Interviewer: The target is a HEAT repeat domain-containing protein from Yersinia kristensenii: MFKQLMQMTYNDSDEQVLNAIDALADFWCHEKAVEERLIELTINSSIQIKQAAVLALAKIAIAQNK

The starting binder is a nanobody, numbered sequentially rather than by an antibody scheme: QVQLQESGGGLVQAGGSLRLSCAASGRTSSIFLAGWFRQAPGTEREFVAAIHRIDGFTYYADSVKGRFTISIDKAKNTVYLQMNSLKPEDTAVYYCAALTVPSSGKLEVYWGQGTQVTVSS

Modelled complex:
Amino acid sequence: MFKQLMQMTYNDSDEQVLNAIDALADFWCHEKAVEERLIELTINSSIQIKQAAVLALAKIAIAQNK
Amino acid sequence: QVQLQESGGGLVQAGGSLRLSCAASGRTSSIFLAGWFRQAPGTEREFVAAIHRIDGFTYYADSVKGRFTISIDKAKNTVYLQMNSLKPEDTAVYYCAALTVPSSGKLEVYWGQGTQVTVSS
């Protein structure tokens, strides 16, 4: 599951990338690789994907505030 | 190794405006995203706005689009939130946040102590 979701973040289809971001942020947010990939997506992606990556990072930031 | 200090909160009537400031110090060059979050009593902290430090792109929660504007003064290492057309539902403690990637590669998140914004009718 995790490796497949990570591979989906490289898919040519924005819809598949967006689905992967949502799942990774919700269920795999503790993985260092997720954080690294989301950061990359804020730089090298379409506007829609950048927005999703920023919101996913915001969720992670809130979750780390304990 | 980033310290954040918010200022500019206060009491304002509905329809009014406030400008929040967040001064960053320490290893500020590692910041890639800076932003604002807010938390009202009895609710979860929620995203308000962010700015990407390198390219300057801005991102907003739907509830504040068109009313709030985030900006950055890189020379002063200060992030601003201009809040216009304020509503009672904007009442919250507003927190500045900085997202950094140190050389270790792990995301590090730094928070300010918060500044209260109260919007009255």

Designer: Every structure and effect here is a computed prediction, with no binding measurements behind it.

Interviewer: Are A50R and Y59W, together in the binder's CDR2, worth making?

Designer: Probably not; binding is predicted to fall sharply. In the starting design, A50 grazes target V54, and Y59 lies against target K50, Q51 and V54. The mutant has no reliable docked position. Larger side chains may crowd this patch, but neither replacement can be blamed individually.

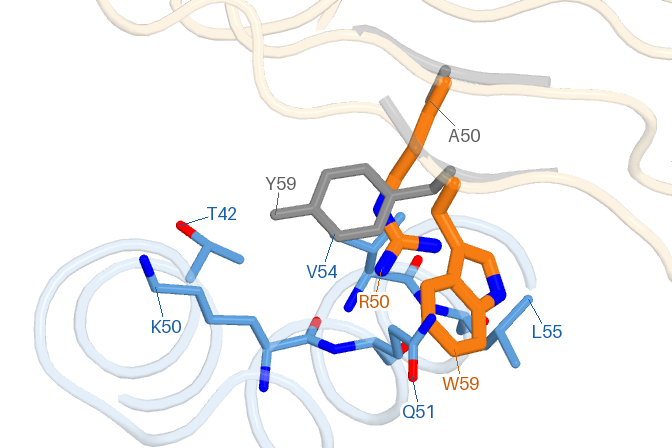
A50R and Y59W are overlaid on the starting pose near target K50, Q51 and V54, with old side chains gray, new ones orange and target residues blue. Dashes in these pictures mark polar contacts in a single prediction; some don't hold up in repeat predictions, and the text doesn't count them.

Interviewer: What is the expected effect of L99F in CDR3?

Designer: It is expected to enhance binding. Leucine rests on target L57, while phenylalanine also reaches A58 and A61. Those small alanines plausibly leave room for a flat ring to cover more of the helix. This mutant becomes the template, the best design so far, on which further replacements are made.

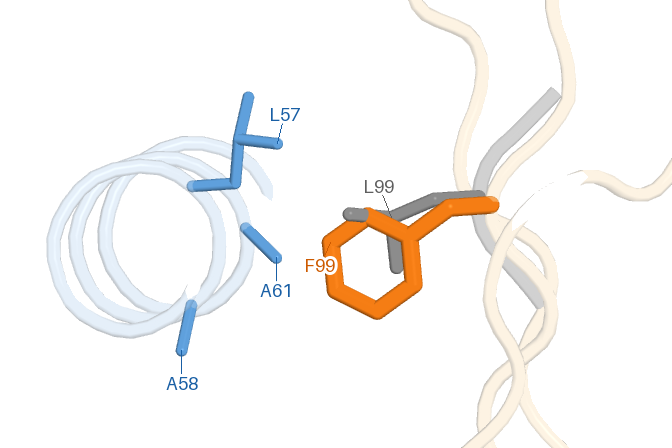
L99F is shown with target L57, A58 and A61.

Interviewer: Were CDR3 to carry S104D, how would the binder fare?

Designer: Likely on par with the template, which stays. Both residues hydrogen-bond to target K32 through their backbone, so the side chain may matter little.

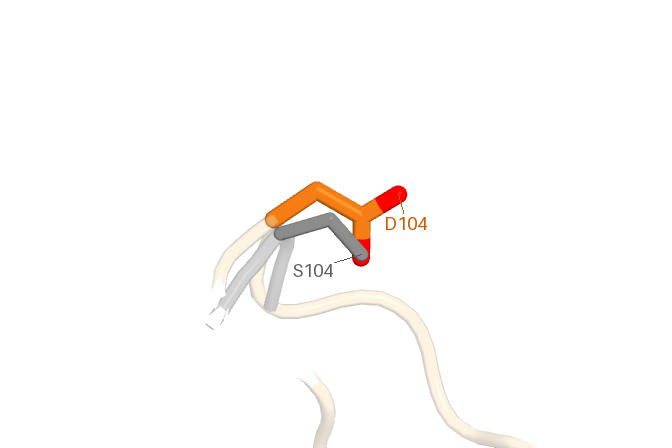
S104D is shown with no target residue near enough to draw.

Interviewer: Can L33N, in CDR1, out-bind the template?

Designer: No, it is predicted to fall far short. Leucine sits against target V54, whereas the asparagine mutant cannot be placed with confidence. A polar amide is probably a poor partner for that hydrophobic spot.

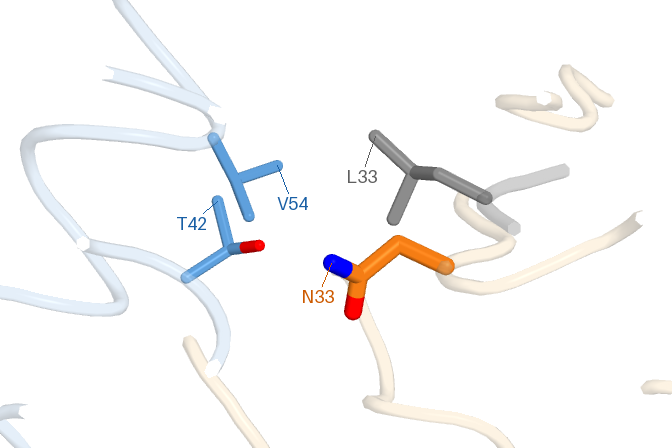
L33N is shown with target T42 and V54.

Interviewer: Is I54R in CDR2 worth it?

Designer: Not for binding; little change is expected. Isoleucine has no consistent target contact, and arginine only brushes target I43. Binder F57 also loses its contact with target K50, at no evident net cost.

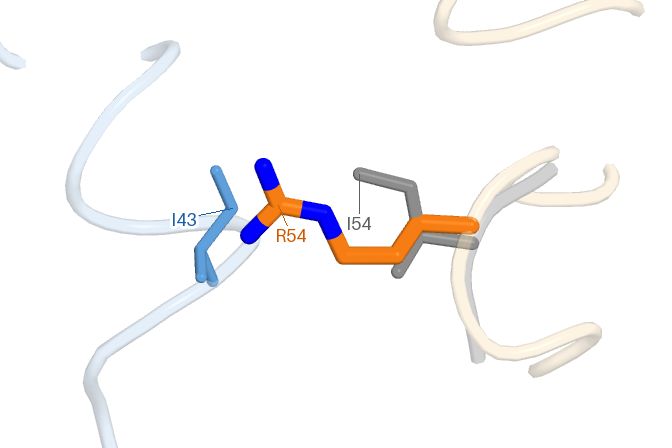
I54R is shown with target I43.

Interviewer: In short, what should S104H do to binding?

Designer: It is expected to have essentially no effect. Serine's backbone hydrogen bond to target K32 gives way to a glancing touch from histidine, suggesting that this bond is dispensable.

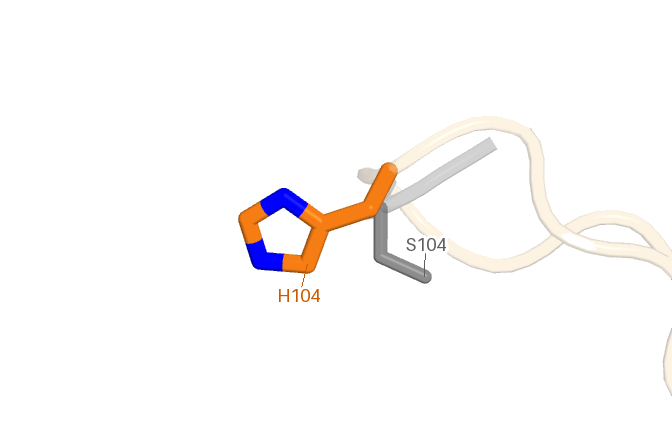
S104H is shown with no target residue within drawing range.

Interviewer: With both V101I and K106G in CDR3, how would the binder compare?

Designer: It is predicted to do better than the template. Isoleucine keeps valine's hydrophobic contact with target I39. K106 only skims target K32 and E35, while glycine makes a backbone hydrogen bond to target E36. Glycine's flexibility may let the loop settle closer, though the credit belongs to the pair. Both join the template.

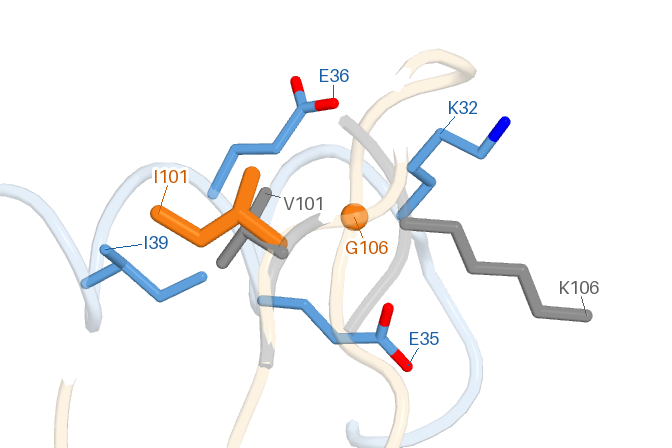
V101I and K106G are shown with target K32, E35, E36 and I39.

Interviewer: Can L107Y, also in CDR3, out-bind this template?

Designer: No, its predicted binding is weaker. Leucine lies against target E35 and I39 and hydrogen-bonds to E35 through its backbone. Tyrosine keeps the packing and reaches target L57, but loses the bond. Perhaps the larger ring displaces the backbone.

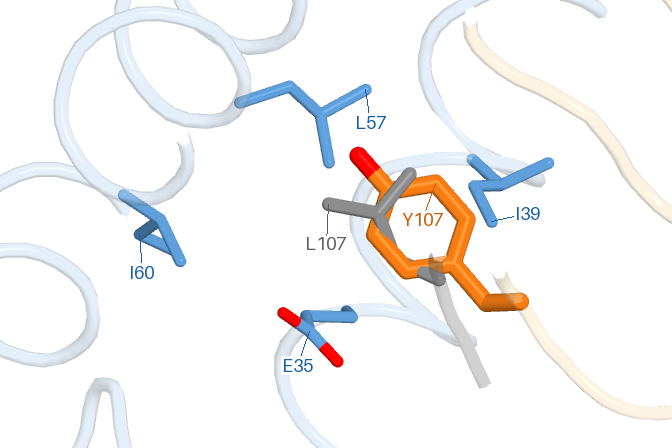
L107Y is shown with target E35, I39, L57 and I60.

Interviewer: Would I101T be worthwhile?

Designer: Not for binding, which is predicted to stay about the same. Threonine meets target I39 as isoleucine does. Like valine and isoleucine, it branches close to the backbone and offers a methyl group, which may be enough. The template keeps I101.

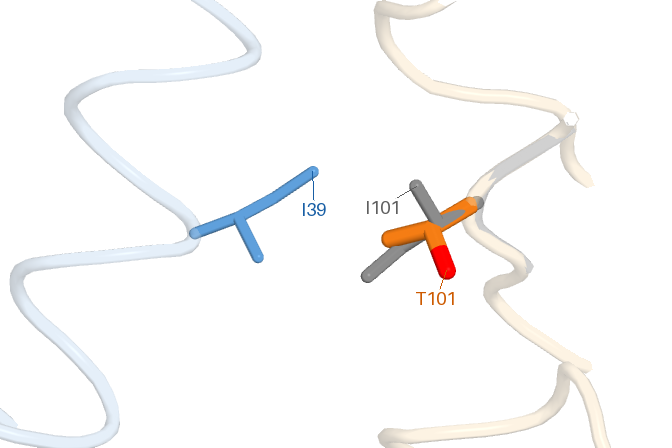
I101T is shown with target I39.

Interviewer: What effect is expected from L33F?

Designer: It is expected to diminish binding. The ring retains leucine's contact with target V54 and adds target T42. However, binder H52 loses its hydrogen bond and packing with T42, and binder F32 loses target L57. Taken with L33N, this suggests that the position needs a hydrophobic side chain small enough to leave its neighbours undisturbed.

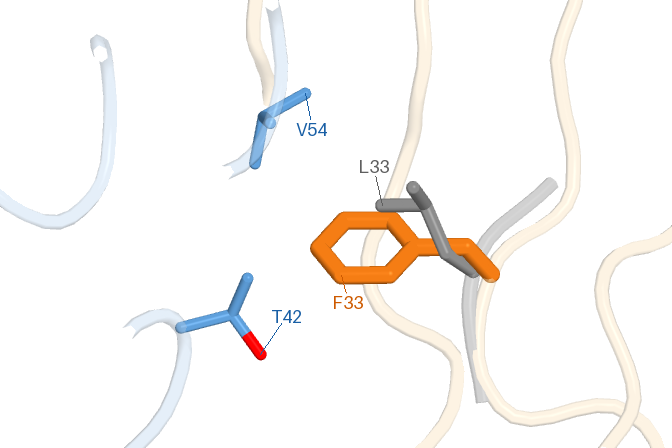
L33F is shown with target T42 and V54.

Interviewer: Suppose the binder carries F57W in CDR2 and V109M in CDR3. How does it fare?

Designer: Likely level with the template. At binder position 57, the ring's contact shifts from target K50 to I47. Methionine keeps valine's contact with target A61 and adds K66. Binder L107 also gains packing and a backbone hydrogen bond with K66, and binder E44 meets target I62. Against that, binder H52 loses target T42 and binder F99 loses A61. Gains and losses may cancel, and neither replacement is kept.

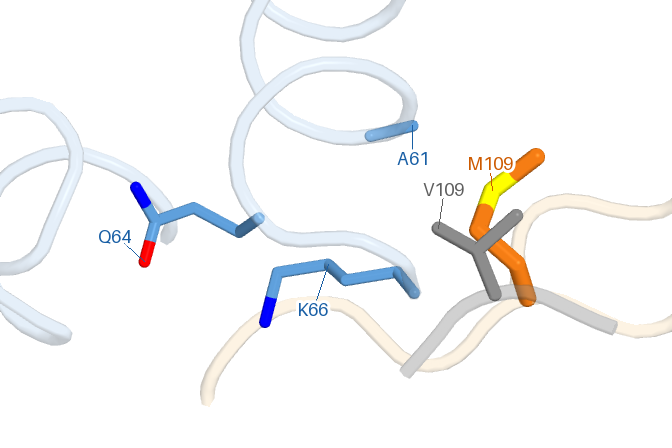
V109M is shown with target A61, Q64 and K66.

Interviewer: Can H52N in CDR2 beat the template?

Designer: No, the prediction is a tie. Histidine presses against target T42 and hydrogen-bonds to it, while the smaller asparagine hardly reaches it. That interaction seems optional, so its loss alone probably does not explain the L33F result.

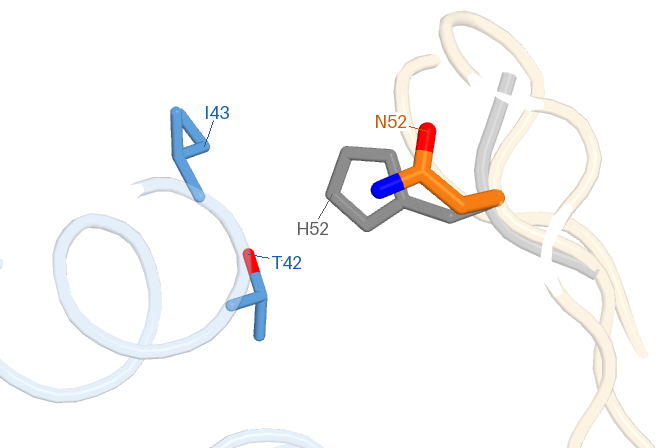
H52N is shown with target T42 and I43.

Interviewer: Is it worth combining L33F with G105F in CDR3?

Designer: Probably not; a large drop in binding is predicted. F33 keeps target V54 and adds L57. G105 lightly touches target K32 and E36, but phenylalanine there finds no stable partner. Binder F47 loses target A58, S104 loses its bond to K32, and binder H52 redirects its hydrogen bond to the backbone of target T42. The drop exceeds that for L33F alone, so G105F appears to add harm in this pairing, perhaps by restricting the loop.

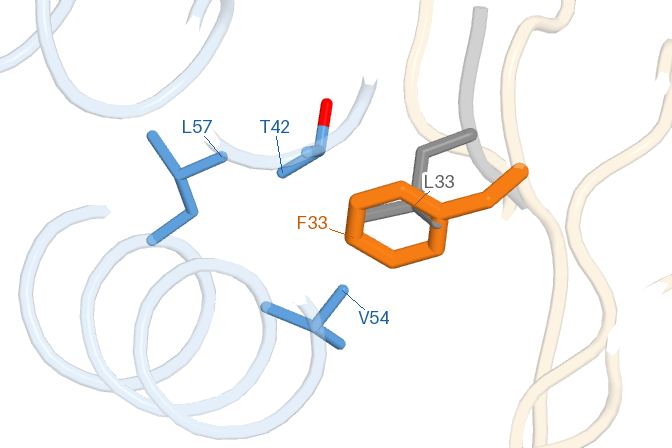
L33F in the double mutant is shown with target T42, V54 and L57.

Interviewer: What is the expected effect of F57D with G106R?

Designer: Binding is expected to weaken. Aspartate trades the ring's packing against target K50 for a salt bridge. Arginine gives up glycine's backbone bond to target E36, instead forming a salt bridge with target E35, leaning on K32 and hydrogen-bonding to the backbone of H30. Meanwhile, binder F99 loses target A58 and L107 loses target I39. The new charge pairs may not repay the lost hydrophobic packing, but the two replacements cannot be judged separately.

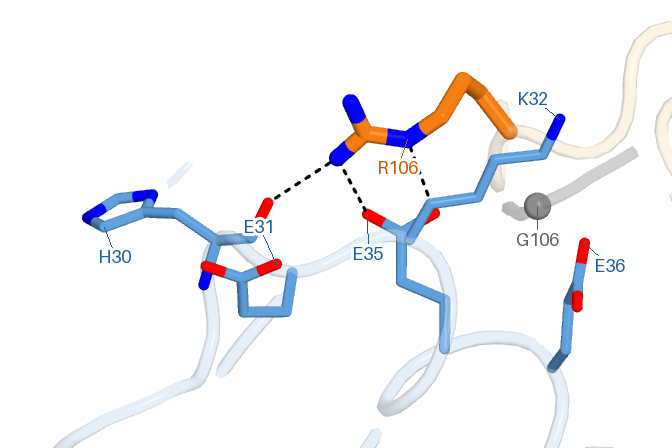
G106R is shown with target H30, K32, E35 and E36.

Interviewer: How would S104D fare now that the template has I101 and G106?

Designer: Likely about the same as the template. Aspartate keeps the backbone bond to target K32 and this time adds a salt bridge to it, while binder L107 loses target I39. The charge pair brings no apparent net benefit, so serine stays.

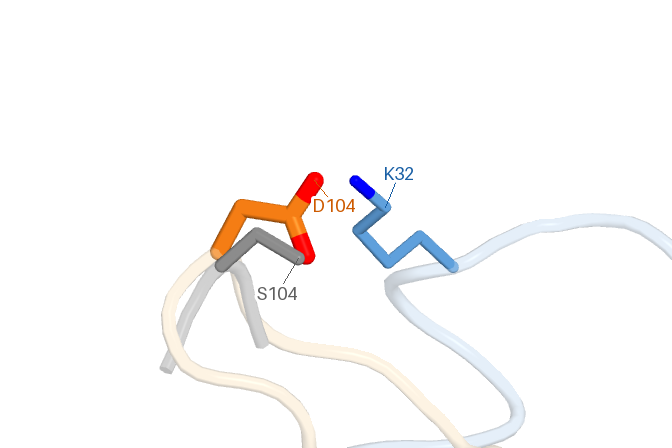
S104D is shown with target K32.

Interviewer: Can S104T out-bind the template?

Designer: No, it is modelled as a tie. Threonine preserves serine's backbone bond to target K32, again suggesting a position tolerant of different side chains.

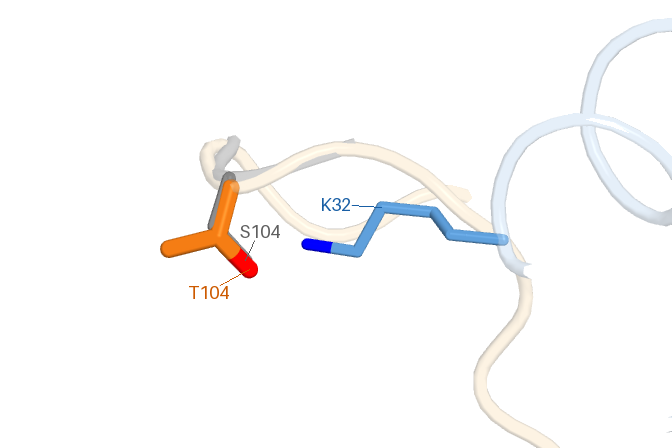
S104T is shown with target K32.

Interviewer: Is D55Q in CDR2 worth making?

Designer: Not for binding; no real change is expected. Aspartate's salt bridge with target K50 disappears, and neutral glutamine rests against target I43. Binder H52 also loses its hold on target T42. The new packing may compensate, or those polar contacts may contribute little.

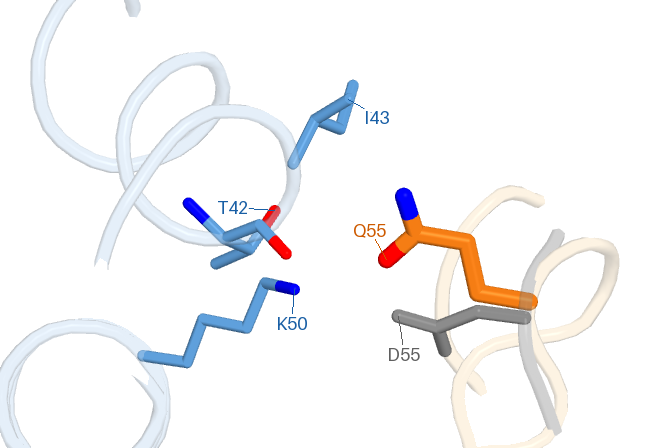
D55Q is shown with target T42, I43 and K50.

Interviewer: Which design comes out best overall?

Designer: The template carrying L99F, V101I and K106G, which is predicted to bind far better than the starting nanobody and has a confidently modelled interface: QVQLQESGGGLVQAGGSLRLSCAASGRTSSIFLAGWFRQAPGTEREFVAAIHRIDGFTYYADSVKGRFTISIDKAKNTVYLQMNSLKPEDTAVYYCAAFTIPSSGGLEVYWGQGTQVTVSS

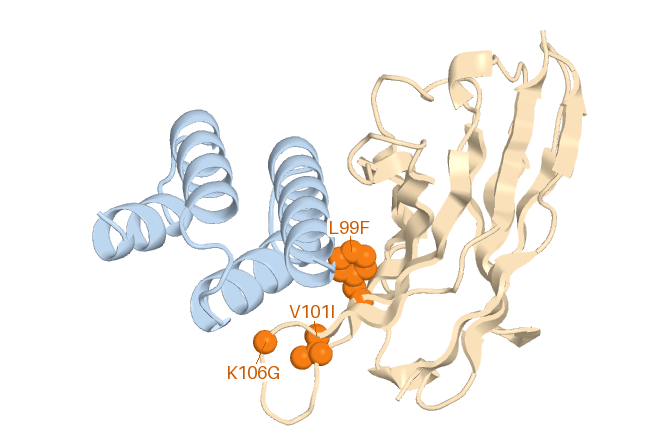
The whole complex shows the target in pale blue and the binder in pale orange, with L99F, V101I and K106G marked as orange spheres.

Interviewer: What does this target want from a binder?

Designer: The predictions favor hydrophobic coverage of the target's helical surface from V54 to I62. Binder L33 and Y59 meet V54, and an aromatic F99 spans L57, A58 and A61. The binder's framework residues F37, F47 and W111 extend that coverage with V109, although those framework positions are untested. Target I39 is covered by binder F32, I101 and L107, with threonine also tolerated at 101.

Near target E35 and E36, the favored CDR3 makes backbone hydrogen bonds from G106 and L107, and keeps glycine at 105. Binder positions 52, 54, 55 and 104 accept the replacements tried without predicted gain.

The predictions argue against asparagine or phenylalanine at binder position 33, tyrosine at 107, and the pairs A50R with Y59W, L33F with G105F, and F57D with G106R. They favor side chains that fit the hydrophobic surface over extra bulk or salt bridges that come at the expense of existing contacts.